Substitutions in a Minibinder Against the Bacterial Ribosome Maturation Factor RimM

The target is the ribosome maturation factor RimM from bacteria, and the binder is a small helical protein of 77 residues.

Target sequence: MGLIIYGRITKAHGLSGGLKLSPFSRRPESLNSIERIYIETVPGQEPAGFDITECRFDKGSAIIYLERIETFDEAEKLIGRNVYIDKSELPELEEGEYYWFDLIGLETYTEDGRYVGRVEGLIDRALQSVLVVKDGVKEALIPLSEPIIKEINLKESKIIISPIEGLLTED

Starting binder sequence: DEYKPLIIAKRFQEIYNELREFLNELRERAEKTKNKKTRRKLEKKISILSPILYFFNEILYLFMKKFGEELFREKRV

The predicted pose of the binder on its target:
């Protein structure tokens, strides 16, 4: 089971074990759906799990309180430590929405099974994003739009497309 | 070319997880084994790999500090 890095503890807050957590997303509101975080309490060791007992937001960060972290001294030892979460605790997205980190690395195929390449980048445009899909020196720019994207299967790490004329090198 | 660092950050996250899981397996085997010679060999591997896990963790932090916000952005089909 993979943990994902979520942020870092940047400060101790108060005298009762408060911690300032700075998420890399800059959106601490995702903590509303997160009950348990994992902190690298000992460098090079498995991150230890802690239940969040209290959370309040402070701009792009949060002040959190954790089980078993109840004093300033305990909190101070955690300053500078990375915080991880189980990916399943991130807010569920609406159908048709995906985190960019989920799209990177997906293998792209046409509906008839032709391999197109792996997602290696994204060009963010005002109306629609474009996936940069590469197979060696070959590059395809695949619009992230419903007529072209037929399926995104995160469990199998695949994208199925229905290409239009000229989208792939053989067209 | 802003997307190349995002690919690298995701790859470091994957490597970190693989190394972390392997190190945990070694720790469990060292705890369970009754053979002192085997335990000492496992503990030596653990002592070598733990600093390496720490270095990957710090590399991951540096990439996520710089590029992590974009990785968490939603993209709509």

All structures and all effects on binding described here are computed by a predictive model; none has been measured in a laboratory.

The first trial makes the mutation Asn17Phe in the starting design. Asn17 sits on the binder's first helix, where it lies against the target's Gly2 and its side chain hydrogen-bonds to the backbone of the target's Leu3. Predicted affinity falls, and the starting design remains the current lead. The model does not place Phe17 with confidence, so its new contacts cannot be read. A likely contribution is the lost hydrogen bond, since a phenylalanine side chain cannot form one.

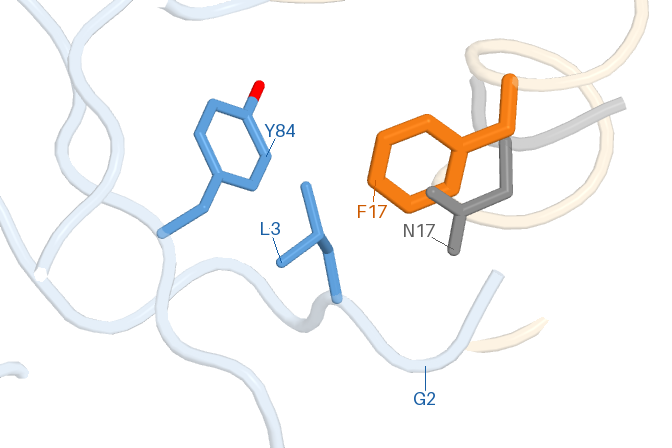
Asn17Phe on the binder, with the old side chain in gray, the new one in orange, and the target's Gly2, Leu3 and Tyr84 in blue. These views use one predicted model apiece and draw its polar contacts as dashes; the text goes by what most predictions agree on, which may be fewer bonds.

The second trial makes the mutation Glu74Tyr, on the short strand near the binder's C-terminus. Glu74 forms a salt bridge with the target's Arg27 and rests against its Leu93. The change is predicted to stabilize the complex, and the design with Tyr74 becomes the current lead. Yet Tyr74 makes only light contact with the target's Gly96, Glu97, Tyr98 and Leu144. Nearby, binder Lys75 loses its salt bridge with Asp124, Arg76 loses its own with Glu97, and Val77 no longer touches Ser145. These contacts do not explain the gain.

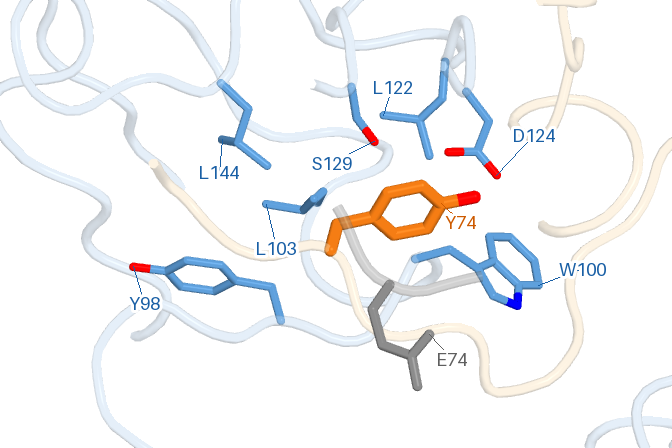
Glu74Tyr on the binder, shown with the target's Tyr98, Trp100, Leu103, Leu122, Asp124, Ser129 and Leu144.

Next come two neighboring mutations together, Glu69Phe and Glu70Phe, at the end of the binder's second helix. In the current lead, Glu69 forms a salt bridge with the target's Arg27, and its backbone hydrogen-bonds to Trp100, though its charge also lies near that of Asp124. Glu70 rests against the target's Tyr6. Predicted affinity falls sharply, and the lead is unchanged. Neither phenylalanine is placed with confidence. The pair removes two negative charges, including the one facing Arg27, which probably matters, but this trial cannot divide the loss between the two positions.

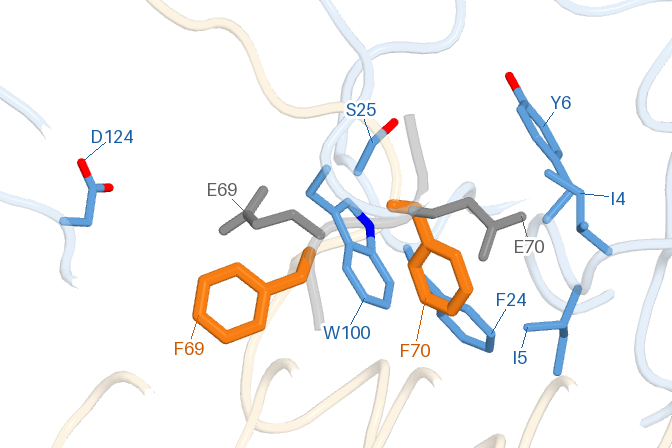
Glu69Phe and Glu70Phe on the binder, shown with the target's Ile4, Ile5, Tyr6, Phe24, Ser25, Trp100 and Asp124.

The fourth trial makes the mutation Arg76Phe on the C-terminal strand. Arg76 lies against the target's Glu146. The mutation is predicted to destabilize the complex, so Arg76 stays. On paper the new residue looks well connected: Phe76 pairs backbone to backbone with Gly96 and touches Tyr98, Leu144, Ile149 and Ile152, while binder Arg73 gains contact with Tyr99. The contact list therefore does not account for the fall. One possible reason is the loss of a positive charge beside the acidic Glu146.

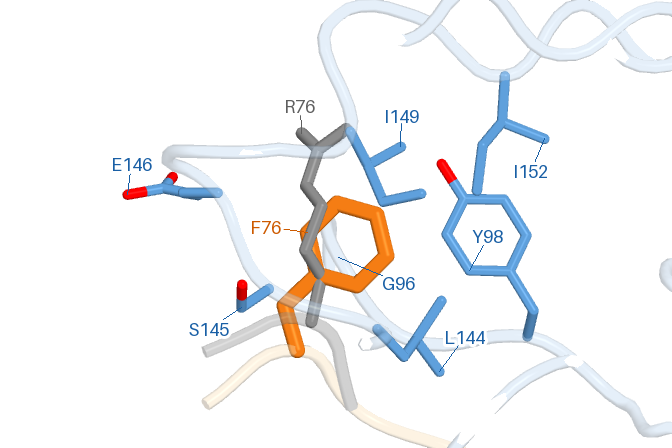
Arg76Phe on the binder, shown with the target's Gly96, Tyr98, Leu144, Ser145, Glu146, Ile149 and Ile152.

The fifth trial tests Glu70 alone, with the mutation Glu70Val. As before, Glu70 rests against the target's Tyr6. Predicted affinity falls, and the current lead is kept. Val70 keeps the contact with Tyr6 and adds one with Ile4, and binder Lys65 now meets Phe24, so contacts again fail to explain the result. What is lost is the negative charge, which may be the cause. The trial shows that replacing Glu70 can be unfavorable by itself, without showing what Phe69 contributed in the earlier pair.

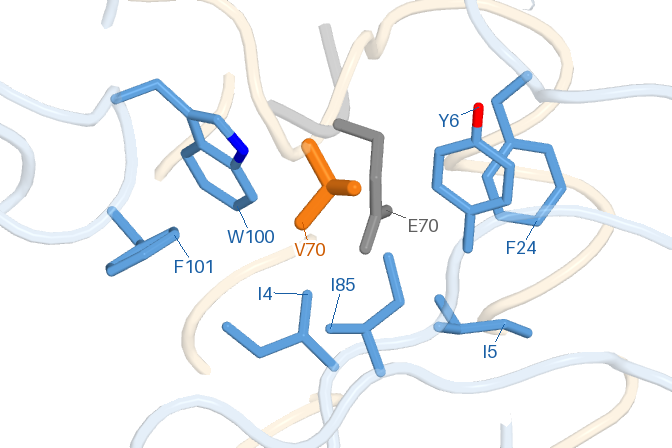
Glu70Val on the binder, shown with the target's Ile4, Ile5, Phe24, Tyr6, Ile85, Trp100 and Phe101.

The sixth trial makes the mutation Leu71Phe, still near the end of the second helix. Leu71 lies against the target's Tyr99. Here predicted affinity rises, and the design carrying both Tyr74 and Phe71 becomes the current lead. Phe71 pairs backbone to backbone with the target's Phe101 and also touches its side of the interface. Around it, Glu70 and Arg73 both reach Trp100, and Arg73 forms a salt bridge with Asp124. A larger, aromatic side chain plausibly suits the neighborhood of Phe101, although Leu71 made the same Phe101 contacts in the starting design.

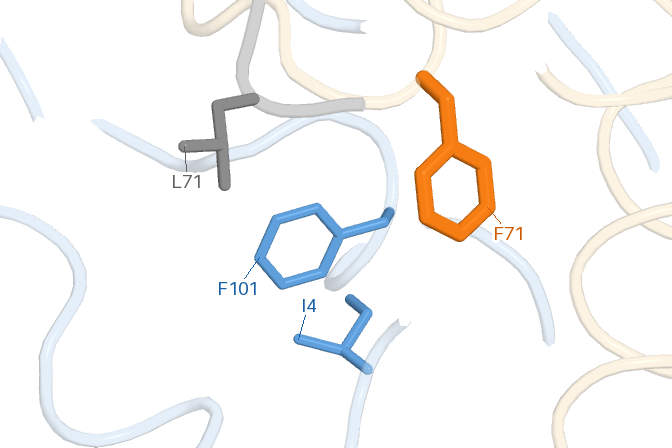
Leu71Phe on the binder, with the old binder laid onto the new pose and the target's Ile4 and Phe101 shown.

The seventh trial makes the mutation Phe72Tyr, one residue further along. Phe72 nestles against the target's Ile4, Ser25, Leu90 and Phe101, and its backbone hydrogen-bonds to Arg27. The mutation is predicted to destabilize the complex severely, and Phe72 is retained. Tyr72 touches Leu93 instead. Binder Phe71 loses both of its contacts with Phe101, and Glu69 loses Arg26; at the other end of the binder, Asp1 meets Ile123 and Lys4 forms a salt bridge with Asp124. The added hydroxyl is probably unwelcome in so largely apolar a setting.

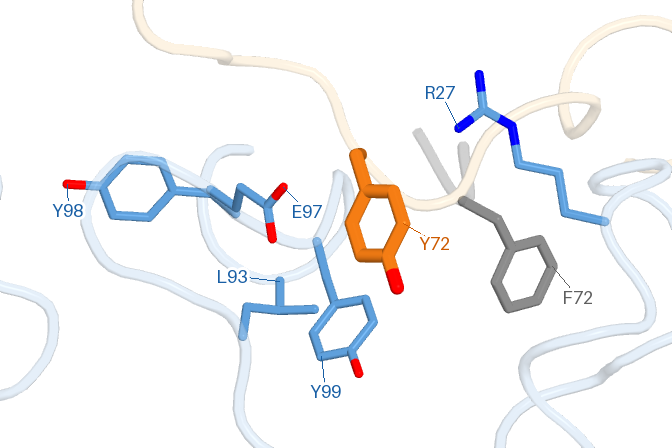
Phe72Tyr on the binder, with the old binder laid onto the new pose and the target's Arg27, Leu93, Glu97, Tyr98 and Tyr99 shown.

The eighth trial combines Phe72Tyr with Tyr74Gln. Phe72 has the contacts just described, while Tyr74, now better seated than when it first appeared, lies against the target's Leu93, Glu97 and Tyr99. Predicted affinity drops steeply, leaving the lead as it was. Neither new side chain is placed with confidence. Since Phe72Tyr alone gives a similarly large loss, this pair says little about Gln74.

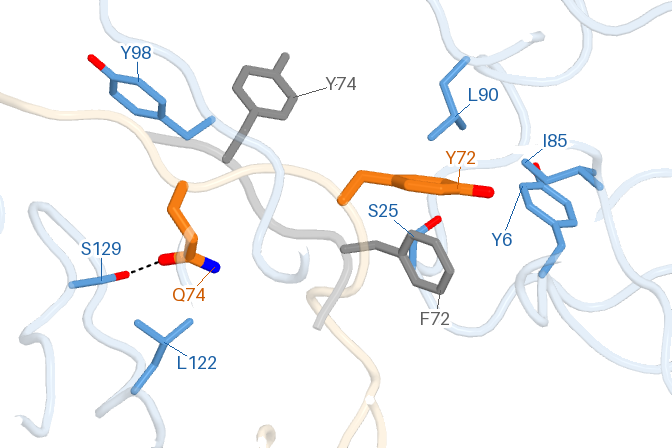
Phe72Tyr and Tyr74Gln on the binder, shown with the target's Tyr6, Ser25, Ile85, Leu90, Tyr98, Leu122 and Ser129.

The ninth trial pairs Phe72Tyr with Asn17Phe. The side chain of Asn17 still hydrogen-bonds to the backbone of the target's Leu3, and Phe72 still occupies its apolar surroundings. The pair is predicted to destabilize the complex by a wide margin, and neither mutation is carried forward. Both new residues lack a confident placement. Each mutation has already proved unfavorable alone, Asn17Phe in the starting design and Phe72Tyr in the current lead, so the result is consistent with both but assigns no share to either.

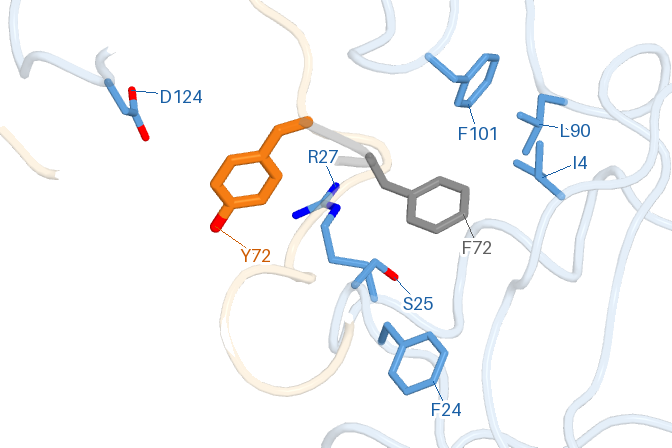
Phe72Tyr from the pair with Asn17Phe on the binder, shown with the target's Ile4, Phe24, Ser25, Arg27, Leu90, Phe101 and Asp124.

The tenth trial makes the mutation Arg73Lys in the loop between the second helix and the strand. Arg73 pairs backbone to backbone with the target's Trp100, lies against that residue, and forms a salt bridge with Asp124. Predicted affinity falls by a large amount, and Arg73 stays. Lys73 grazes only Tyr98. The disturbance spreads: Glu69 loses its backbone pairing with Phe24 and its contact with Arg26, and Glu70 loses Trp100, while Asp1, Asn17 and Phe72 find new contacts with Arg125, Gly2 and Ser30. Because both side chains are positively charged, charge alone seems insufficient; arginine's broader, flatter end group may suit Trp100 better.

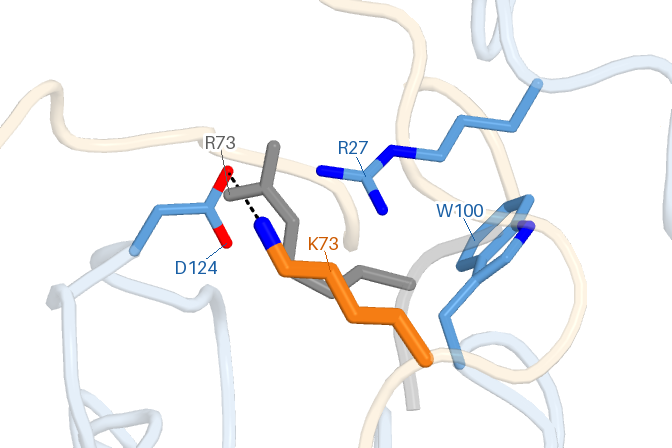
Arg73Lys on the binder, shown with the target's Arg27, Trp100 and Asp124.

The eleventh trial makes the mutation Tyr74Arg. Tyr74 touches the target's Leu93, Glu97 and Tyr99. Predicted affinity is essentially unchanged, and the lead keeps Tyr74. Arg74 touches the same three residues but brings its positive charge close to Arg27. Elsewhere, Tyr3 exchanges Val132 for Leu122, Phe72 gains Phe24 and Lys75 gains Leu122, while Lys4 and Leu6 lose backbone pairings with Leu122 and Glu120. Attraction to the acidic Glu97 may offset the repulsion from Arg27.

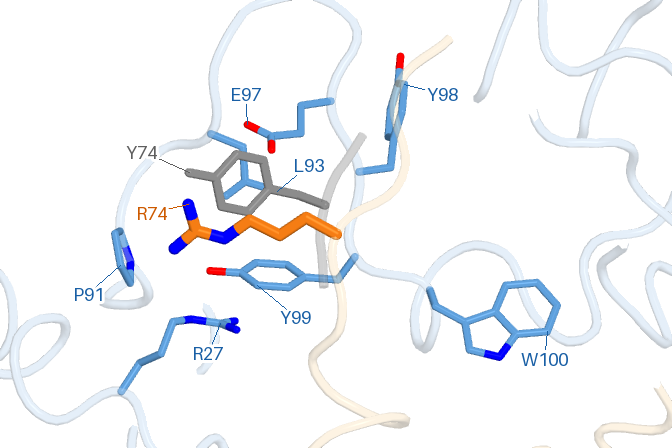
Tyr74Arg on the binder, shown with the target's Arg27, Pro91, Leu93, Glu97, Tyr98, Tyr99 and Trp100.

The twelfth trial makes the mutation Glu69His. Glu69 pairs backbone to backbone with the target's Phe24 and lies against Arg26. The change is predicted to destabilize the complex, and Glu69 remains. His69 keeps both contacts, so the contact list shows no difference. The side chain's negative charge is gone, however, and that charge probably suits a surface with Arg26 and Arg27 close by.

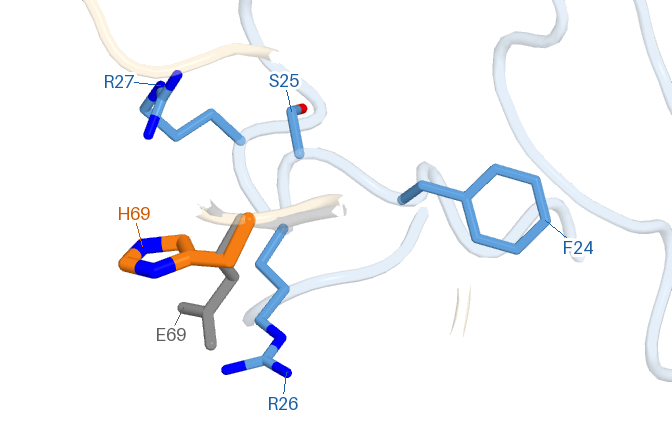
Glu69His on the binder, shown with the target's Phe24, Ser25, Arg26 and Arg27.

The thirteenth trial makes the mutation Ile7Leu on the first helix. Ile7 lies against the target's Ile104 and Glu120 and pairs backbone to backbone with Glu120. Predicted affinity holds level, so the current lead still has Ile7. Leu7 touches the same two residues, though the backbone pairing is no longer seen. The two side chains are alike in size and both apolar, which fits the small effect.

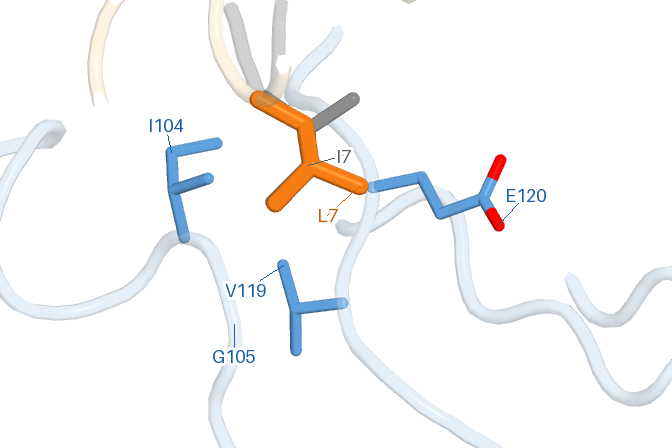
Ile7Leu on the binder, shown with the target's Ile104, Gly105, Val119 and Glu120.

The fourteenth trial combines Ile7Phe with Asn57Ser. Ile7 has the contacts just given. Asn57, on the second helix, hydrogen-bonds to the target's Glu40, Asn82 and Tyr84, and also lies against Asn82. The pair is predicted to stabilize the complex, and both mutations enter the current lead. Phe7 keeps Ile104 and Glu120 and adds Arg118, without the backbone pairing. Ser57 keeps its hydrogen bonds but not the closer contact with Asn82. Phe72 gains Phe24, Lys4 and Leu6 lose backbone pairings with Leu122 and Glu120, and Arg11 no longer sits near the like-charged Arg118. The larger side chain at position 7 may help, but nothing here separates its effect from that of Ser57.

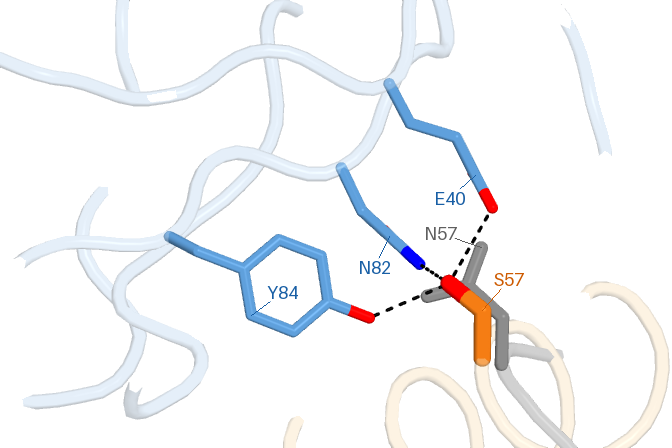
Asn57Ser from the pair with Ile7Phe on the binder, shown with the target's Glu40, Asn82 and Tyr84.

The fifteenth trial makes the mutation Met64Leu in the middle of the interface on the second helix. Met64 lies against the target's Ile5 and Phe24. Predicted affinity barely moves, and Met64 is kept. Leu64 touches the same two residues, as might be expected when one apolar side chain replaces another of similar size.

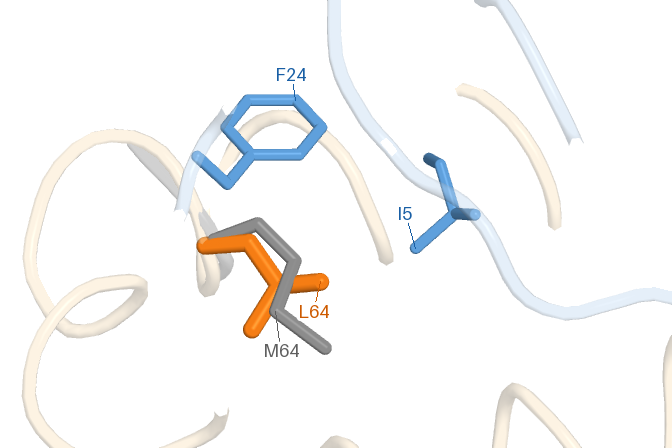
Met64Leu on the binder, shown with the target's Ile5 and Phe24.

The sixteenth trial combines Tyr61Val with Glu69Pro, both on the second helix. Tyr61 lies against the target's Arg8 and Phe24; Glu69 pairs with the backbone of Phe24 and touches Arg26. Predicted affinity falls, and neither mutation is adopted. The binder shifts on the target. Val61 gives up Arg8 for Ile5, and Pro69 touches Trp100 in place of its former partners. Asp1, Tyr3 and Lys4 gain contacts with Arg125, Ile123 and Leu122, while Lys10 loses Phe101, Ser57 loses its backbone bond to Asn82, and Glu70 loses Trp100. Losing the charge of Glu69 may contribute, as it may have with His69, but the share due to Val61 is unknown.

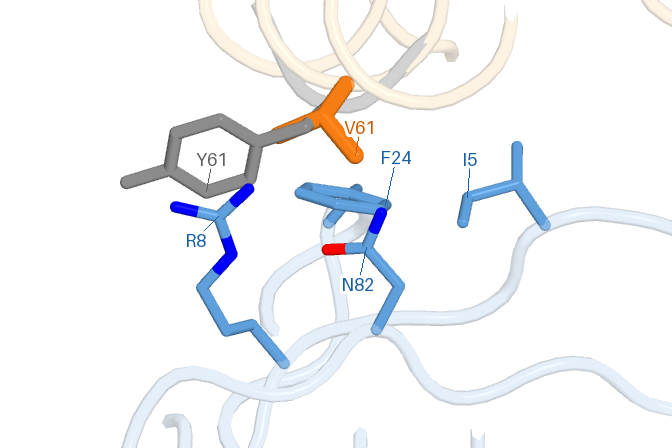
Tyr61Val from the pair with Glu69Pro on the binder, shown with the target's Ile5, Arg8, Phe24 and Asn82.

The seventeenth trial combines Arg73Lys with Tyr74Gln. Arg73 holds Trp100 and Asp124 as before, and Tyr74 lies against the target's Arg27, Leu93, Glu97 and Tyr99. The pair is predicted to destabilize the complex greatly, and the lead stands. The binder again shifts. Lys73 pairs with the backbone of Tyr98 and touches Leu122, while Gln74 makes slight contact with Gly96, Glu97 and Leu144. Tyr3, Lys4 and Leu6 gain contacts around Leu122 and Ile123, but Phe7 loses Arg118, Lys10 loses Phe101 and Ser57 loses a hydrogen bond to Asn82. Arg73Lys alone brought a comparably large loss, so the part played by Gln74 stays unresolved.

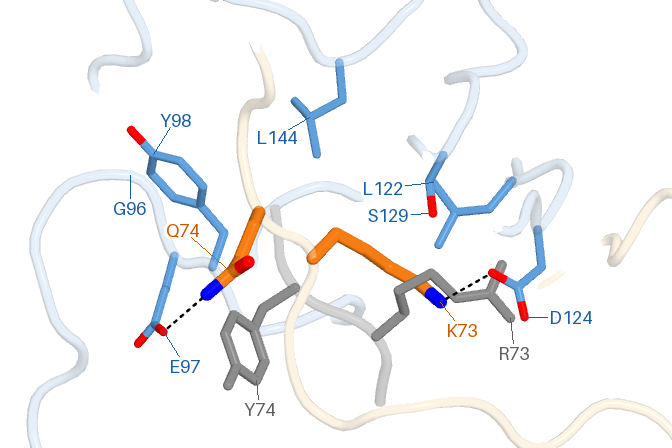
Arg73Lys and Tyr74Gln on the binder, with the old binder laid onto the new pose and the target's Gly96, Glu97, Tyr98, Leu122, Asp124, Ser129 and Leu144 shown.

The best design overall is the one carrying Ile7Phe, Asn57Ser, Leu71Phe and Glu74Tyr. Its predicted affinity is far higher than that of the starting design.

Final binder sequence: DEYKPLFIAKRFQEIYNELREFLNELRERAEKTKNKKTRRKLEKKISILSPILYFFSEILYLFMKKFGEEFFRYKRV

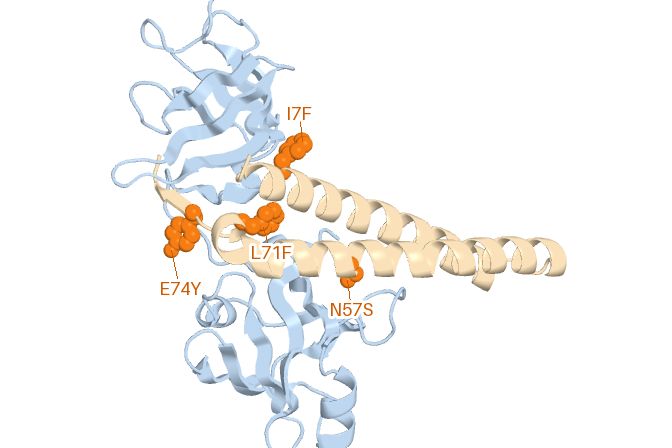
The whole final complex, with the target in pale blue, the binder in pale orange, and the side chains that differ from the start as orange spheres.

Taken together, the predictions favor a binder that meets this target with apolar and aromatic side chains in its center and well-matched charges around them. The stretch from Glu69 to Arg73 is the most sensitive region tested. At position 72 they favor phenylalanine, set among the target's Ile4, Phe24, Ser25 and Phe101; the tyrosine hydroxyl is costly there. At position 71, phenylalanine is favored over leucine beside the target's Phe101. At position 73 they favor arginine, which reaches both Trp100 and Asp124, and lysine is a poor substitute despite its equal charge.

Glutamate is favored at positions 69 and 70. Histidine at 69 and valine at 70 each lower predicted affinity alone, and the paired changes to phenylalanine or proline give no reason to think otherwise. Arginine at 76 is favored over phenylalanine, even though phenylalanine finds more apolar contacts: added contact is not a sufficient guide on this surface. On the first helix, Asn17 is best kept for its hydrogen bond to the backbone of Leu3.

Other positions are more tolerant. Met64 can become leucine, and Ile7 can become leucine, with little predicted effect. Phenylalanine at 7 is promising beside Ile104 and Arg118, but it was only tested together with Ser57, so either or both may deserve the credit. At position 74, tyrosine is favored over glutamate and arginine does about as well as tyrosine, while glutamine appeared only alongside harmful partners and remains unjudged. What the predictions advise against is placing a polar group in the pocket around Phe72, removing the charges of Glu69, Glu70 or Arg76, and treating lysine as equivalent to arginine at position 73.